The target is the rhodanese domain of human dual specificity protein phosphatase 7.

Target sequence: GGASLLLLDCRPHELFESSHIETAINLAIPGLMLRRLRKGNLPIRSIIPNHADKERFATRCKAATVLLYDEATAEWQPEPGAPASVLGLLLQKLRDDGCQAYYLQGGFNKFQTEYSEHCE

Starting nanobody, numbered sequentially along the chain: QVQLVESGGGLVQPGGSLRLSCAASGRIEDIVSLNWVRQPPGKGLEWVSGILFEFGYKTYADSVEGRFTIIRDNDKKMVYLQMTSLKTEDTAVYYCAKGGGGIGGGPFDYEGQGTQVTVSS

The predicted pose of the binder on its target:
Amino acid sequence: GGASLLLLDCRPHELFESSHIETAINLAIPGLMLRRLRKGNLPIRSIIPNHADKERFATRCKAATVLLYDEATAEWQPEPGAPASVLGLLLQKLRDDGCQAYYLQGGFNKFQTEYSEHCE
Amino acid sequence: QVQLVESGGGLVQPGGSLRLSCAASGRIEDIVSLNWVRQPPGKGLEWVSGILFEFGYKTYADSVEGRFTIIRDNDKKMVYLQMTSLKTEDTAVYYCAKGGGGIGGGPFDYEGQGTQVTVSS
Repeated sequence: GGASLLLLDCRPHELFESSHIETAINLAIPGLMLRRLRKGNLPIRSIIPNHADKERFATRCKAATVLLYDEATAEWQPEPGAPASVLGLLLQKLRDDGCQAYYLQGGFNKFQTEYSEHCE
Repeated sequence: QVQLVESGGGLVQPGGSLRLSCAASGRIEDIVSLNWVRQPPGKGLEWVSGILFEFGYKTYADSVEGRFTIIRDNDKKMVYLQMTSLKTEDTAVYYCAKGGGGIGGGPFDYEGQGTQVTVSS
């Protein structure tokens, strides 16, 4: 069939529970773990709270296109010397782990404006 | 592998319209997104618009939003760029590319010759 897509929602859990793109897996990054993420020392599967979602990620992440989104990132371009965003750090970590990873341009806010029928 | 061929360019006056076509062949079921990118004279490539096939999610560069529309015709294996209210700064060679469209952080993978759009009085 068509290409496999795996959606990762990196917004806070309460925003995810309020509404998210159908099929998305929430990445619940506790504030205390941001240092580990910046160092590249945070396994992505460890920040997926739902056990079934953790298994779905683990079995599919290397074969699927992994698509990451946050609230509102329109364009992300790393600038020399600038601190990396959470989205950028996750994107880099996914790529270092061997995933074909990208982000949804415009984030959840842009998506839900015209595509709310695909939100749950 | 997927082959992408662009067509539909031409010479138009400011305020005019054009519709560019991107014909896809080969293993088209392996594509998650398609983009339009353009190269203005003497400049590098710039992203114009993209479509993520899942959900039909479309995105546009700020400079073209409201004027350009990306369209997928699944039956004909075609993606189009409908351009209206054209400006001289839209003059460029336009390419159809895999990856990056509606989704960010990836390289553009284009192989075609592109199609020239010239907007001039």

All structures and binding outcomes here come from computation, not measurement.

Problem: Which way does predicted affinity move when the binder takes D30N, S33G and G101S together?

Solution: Slightly upward, and this mutant becomes the reference. The binder's S101 now grazes target L67, Y103 and L104, and its V32 settles against target A3. Binder position 30 still only brushes A3, while position 33 still has no steady contact. No single mutation can take the credit.

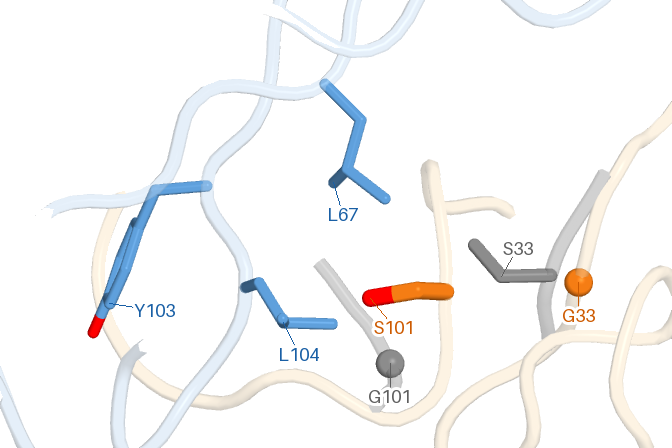
G101S and S33G with target L67, Y103 and L104, showing old side chains in gray, new ones in orange and target residues in blue. Throughout, dashed lines are the polar contacts of just the one model drawn; the text counts only contacts that most of the models share.

Problem: Should E29N be avoided?

Solution: Not necessarily; it is predicted to be neutral, so the reference stays. Both residues form a backbone-to-backbone hydrogen bond with target A3. Such a bond needs no particular side chain, which may explain the tolerance.

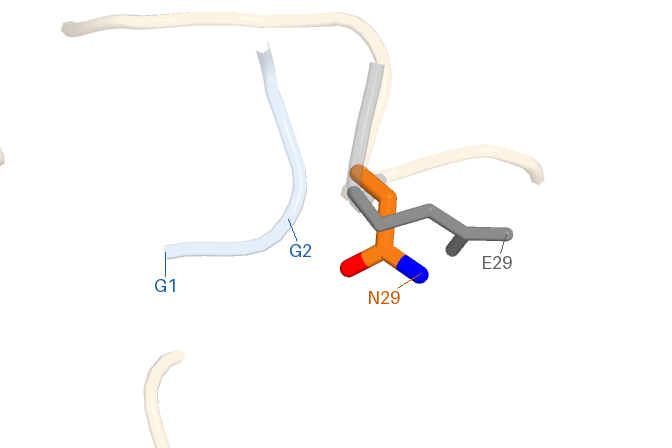
E29N beside target G1 and G2.

Problem: Does I103E disrupt the binder's association with the target?

Solution: Yes, modelled association weakens, and the mutation is dropped. Isoleucine rests against target L67 and Y102, whereas glutamate keeps only Y102. A charged carboxylate is probably a poor match for this largely hydrophobic patch of strand.

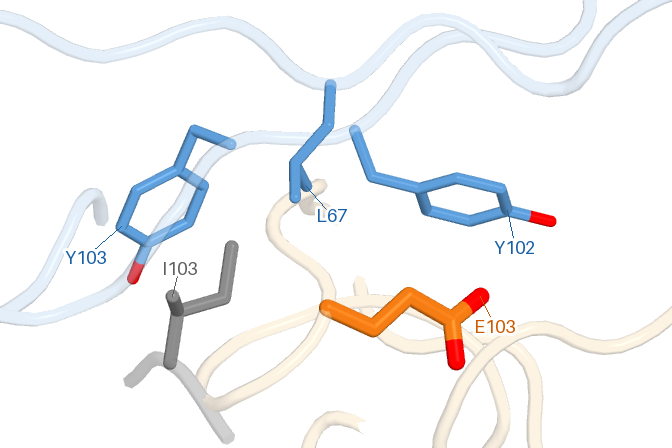
I103E with target L67, Y102 and Y103.

Problem: Is Y57M a gain-of-affinity mutation?

Solution: No, it reduces predicted affinity, so tyrosine stays. Methionine still touches target L104, F111 and Y115, but loses the hydrogen bond to the backbone of target Q105. Neighbouring binder G56 also loses its bond to Y115. A rigid ring may hold this stretch in place better than a flexible chain does.

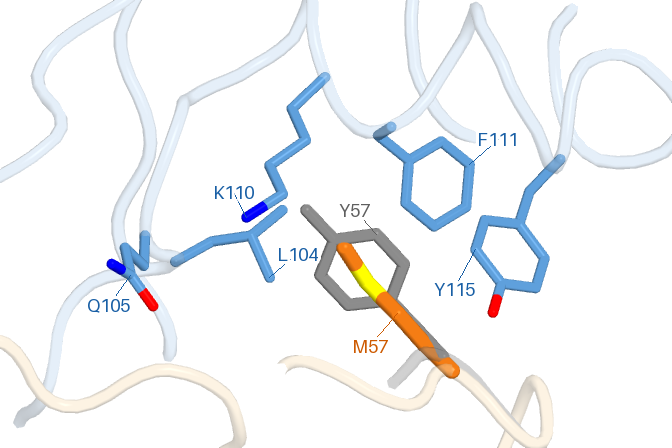
Y57M among target L104, Q105, K110, F111 and Y115.

Problem: Which tag fits the F55Y mutant: better, worse or tie?

Solution: A predicted tie, leaving the reference unchanged. Phenylalanine nestles among target L7, I21, E22, F111 and H118. Tyrosine, with its added hydroxyl, retains only F111 and H118. New hydrogen bonds from binder I31 and E54 to the target's N-terminus may offset the loss.

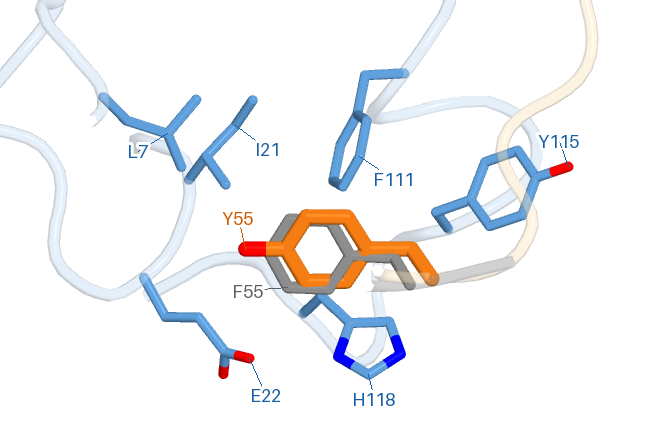
F55Y with target L7, I21, E22, F111, Y115 and H118.

Problem: Where does affinity go with E29V, K58I and T59Y combined?

Solution: Steeply downward in the prediction, and all three are discarded. In the reference, binder E29 and K58 hydrogen-bond through their backbones to target A3 and Y115 respectively, while binder T59 skims target Q105 and K110. The mutant cannot be placed reliably on the target, so contacts cannot tell us which mutation hurts.

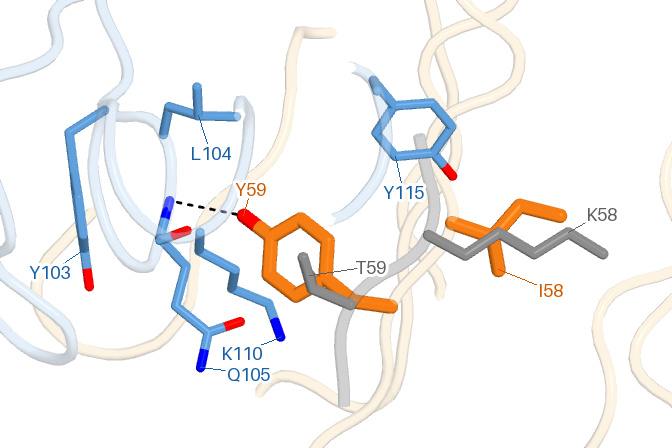
T59Y and K58I with target Y103, L104, Q105, K110 and Y115.

Problem: Is F55W a mutation to avoid?

Solution: Not necessarily; computed binding is about the same, and the reference keeps phenylalanine. Tryptophan preserves the packing with target L7, I21, F111 and H118, reaches target L5 and hydrogen-bonds to target E22. The pocket seems to accept a larger ring, though losses elsewhere, including binder E29's bond to target A3, may cancel any benefit.

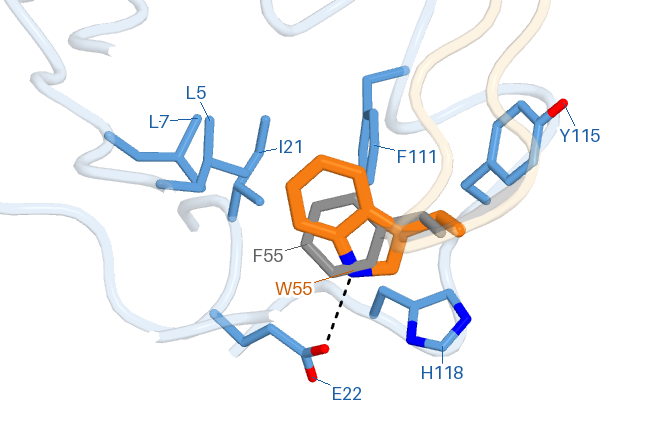
F55W among target L5, L7, I21, E22, F111 and H118.

Problem: Does G105M interfere with association?

Solution: No, predicted association is essentially unaffected, and glycine stays. Glycine only brushes target W76 and Y103, while methionine lies against target P78 and G88 and bonds through its backbone to target R95. Meanwhile, binder I103 loses its packing with target Y102, so the mutant appears to trade one contact for another.

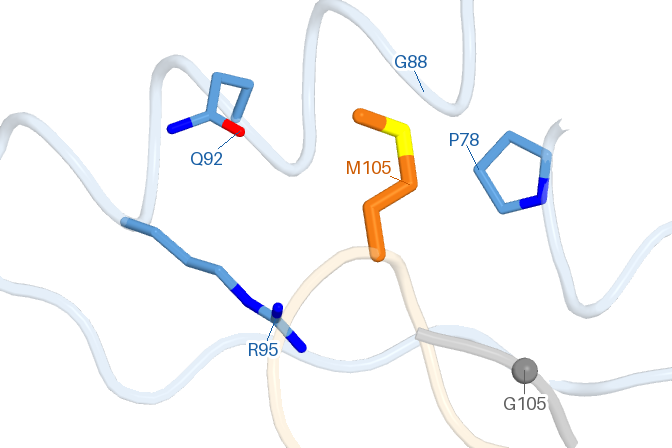
G105M with target P78, G88, Q92 and R95.

Problem: Does P107D bring a gain in affinity?

Solution: Yes, predicted affinity improves, making this the new reference. Proline simply leans on R95, a residue in a target helix, whereas aspartate forms a salt bridge with it. Pairing opposite charges is the likely benefit. Binder S101 also gains a hydrogen bond to the backbone of target Q105.

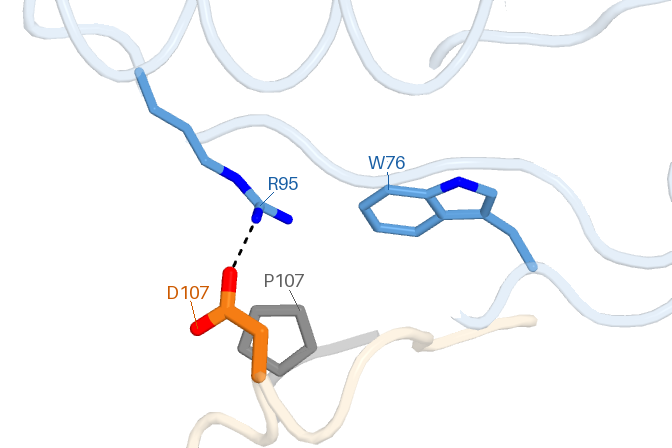
P107D beside target W76 and R95.

Problem: Is the I103L mutant better, worse or tied?

Solution: Tied in predicted binding, so isoleucine remains. In this reference it makes only glancing contact with target Y102 and Y103, and leucine sits against Y102. Set beside the glutamate result, this suggests that hydrophobic character matters more here than exact branching.

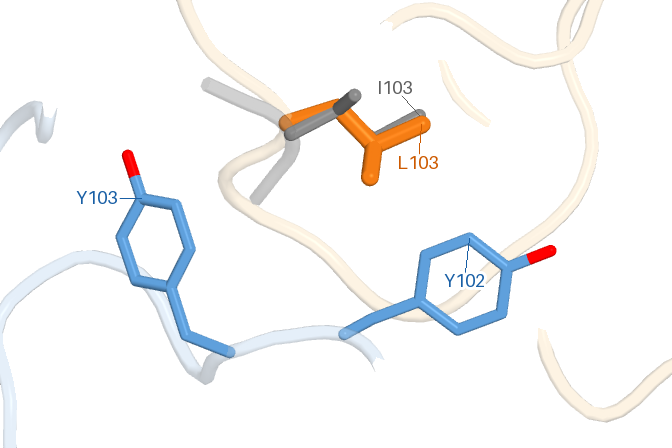
I103L next to target Y102 and Y103.

Problem: In which direction does G104F move affinity?

Solution: Upward, by prediction, and this mutant takes over as the reference. Glycine lightly touches target W76 and Y103. Phenylalanine instead presses against target L104 and makes a backbone hydrogen bond to target Q105.

The surrounding binder loop gains too: G100 bonds to target R95, and S101 meets target W76 and pairs backbones with target Y103. Better seating of this loop plausibly outweighs the contacts that binder W47, Y57 and T59 lose with target Q105.

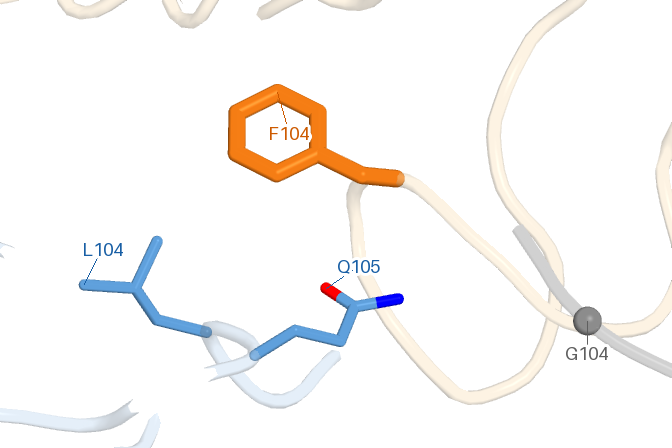
G104F with target L104 and Q105.

Problem: Should a designer steer clear of F55I?

Solution: Yes, predicted binding drops sharply, and the reference stands. Of the target pocket formed by L7, I21, E22, F111 and H118, isoleucine reaches only F111. Since tyrosine and tryptophan are both tolerated, the site probably needs a broad aromatic ring, which a shorter, branched chain cannot imitate.

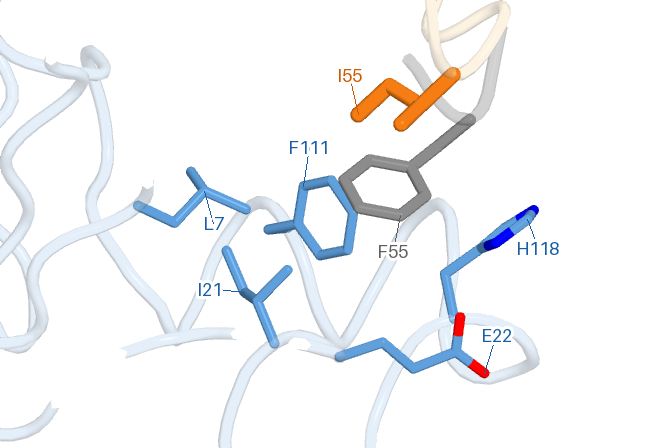
F55I with target L7, I21, E22, F111 and H118.

Problem: Does Y57I disturb association with the target?

Solution: Yes, modelled association is severely disrupted, so tyrosine is kept. Isoleucine holds on to target F111 and Y115 but loses target L104. The binder shifts, and its L52 and F55 lose their packing with target L67 and I21 respectively. Methionine also falls short here, suggesting that hydrophobicity alone cannot replace tyrosine's shape.

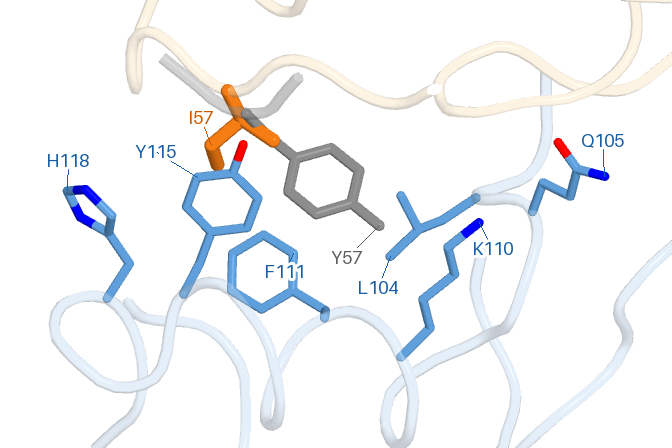
Y57I with target L104, Q105, K110, F111, Y115 and H118.

Problem: Is F104N an affinity-raising mutation?

Solution: No, it greatly reduces predicted affinity and is not kept. Asparagine gives up phenylalanine's contacts with target L104 and Q105, lying against target W76 and P78 as the binder moves. The contacts that binder G100 and S101 gain with G104F vanish too, supporting the idea that the ring anchors the loop.

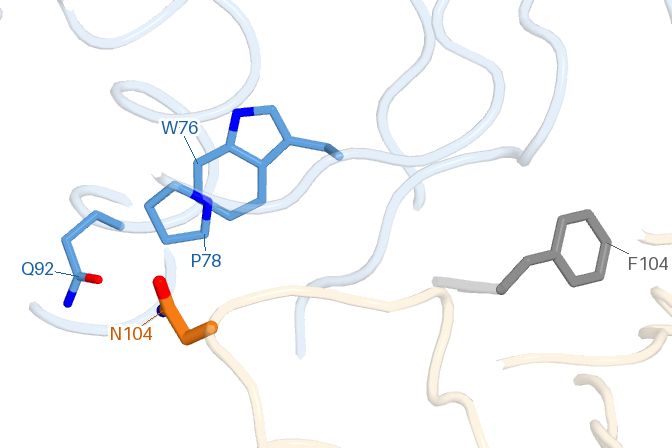
F104N near target W76, P78 and Q92.

Problem: Better, worse or tie: which describes S101A?

Solution: The prediction is a tie, and serine stays. Alanine loses some packing with target Y103 but preserves the backbone-to-backbone bond to it, along with the contact with target W76. The serine hydroxyl therefore looks dispensable in this reference.

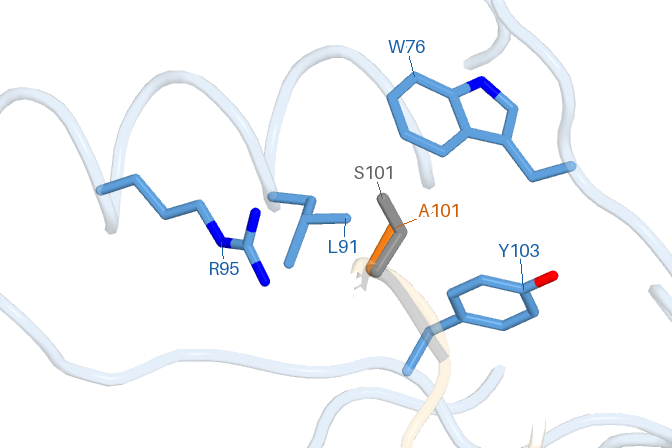
S101A with target W76, L91, R95 and Y103.

Problem: Which way does affinity move with E54L, K58L and G102F together?

Solution: Far downward, as computed, so none is adopted. Binder position 54 still touches target L5, and position 58 keeps its backbone bond to target Y115. Binder F102 reaches target L104, where glycine only skims target Y102, Y103 and Q105. However, binder G100 loses its bond to target R95, and binder S101 loses its packing on target W76 and its bond to target Y103. A disturbed loop is a plausible cause, but the three mutations' effects cannot be separated.

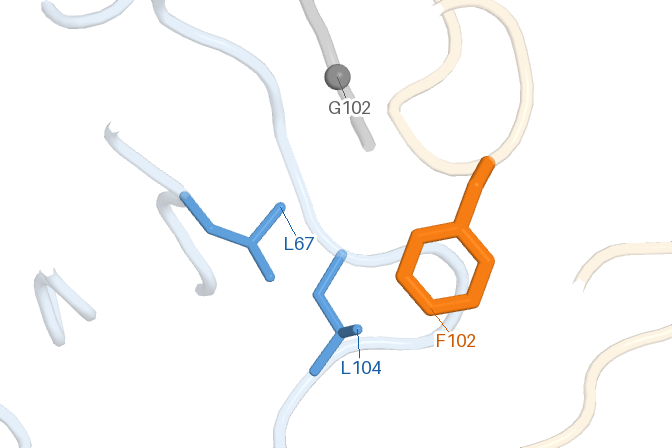
G102F with target L67 and L104.

The best design overall carries D30N, S33G, G101S, G104F and P107D. It is predicted to bind far better than the starting nanobody, with a confidently modelled interface.

Final sequence: QVQLVESGGGLVQPGGSLRLSCAASGRIENIVGLNWVRQPPGKGLEWVSGILFEFGYKTYADSVEGRFTIIRDNDKKMVYLQMTSLKTEDTAVYYCAKGGSGIFGGDFDYEGQGTQVTVSS

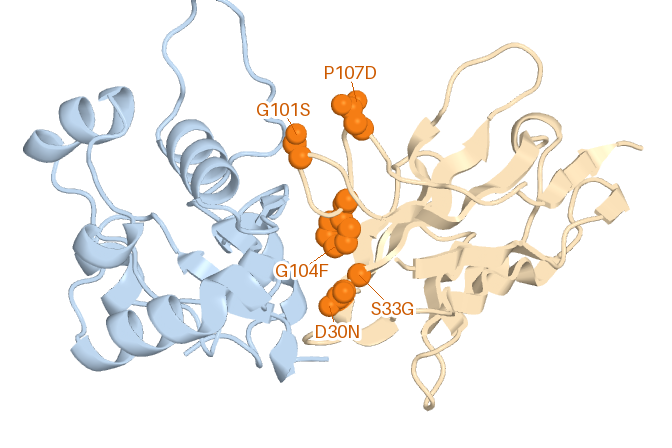
The whole final complex, with the target in pale blue, the binder in pale orange and side chains that differ from the start as orange spheres.

For this target, the predictions favor three aromatic anchors on the binder. Position 55 fills the pocket around target F111 and H118, where phenylalanine, tyrosine and tryptophan fare similarly. Tyrosine at 57 spans target L104, F111 and Y115, and phenylalanine at 104 also rests on target L104.

Around these anchors, they favor isoleucine or leucine at binder position 103 and a small residue, serine or alanine, at 101. Aspartate is preferred to proline at 107, near target R95, although its salt bridge is not among the final model's main contacts. Binder V32, L52 and E54 add packing around target L5 and L67. Backbone hydrogen bonds tie binder G56 and K58 to target Y115, and the binder's 100–104 loop to target R95, Y103 and Q105.

The predictions argue against replacing the rings at binder positions 55 and 57 with aliphatic chains, placing glutamate at 103 or asparagine at 104, and making combined changes that unseat the loop's backbone bonds.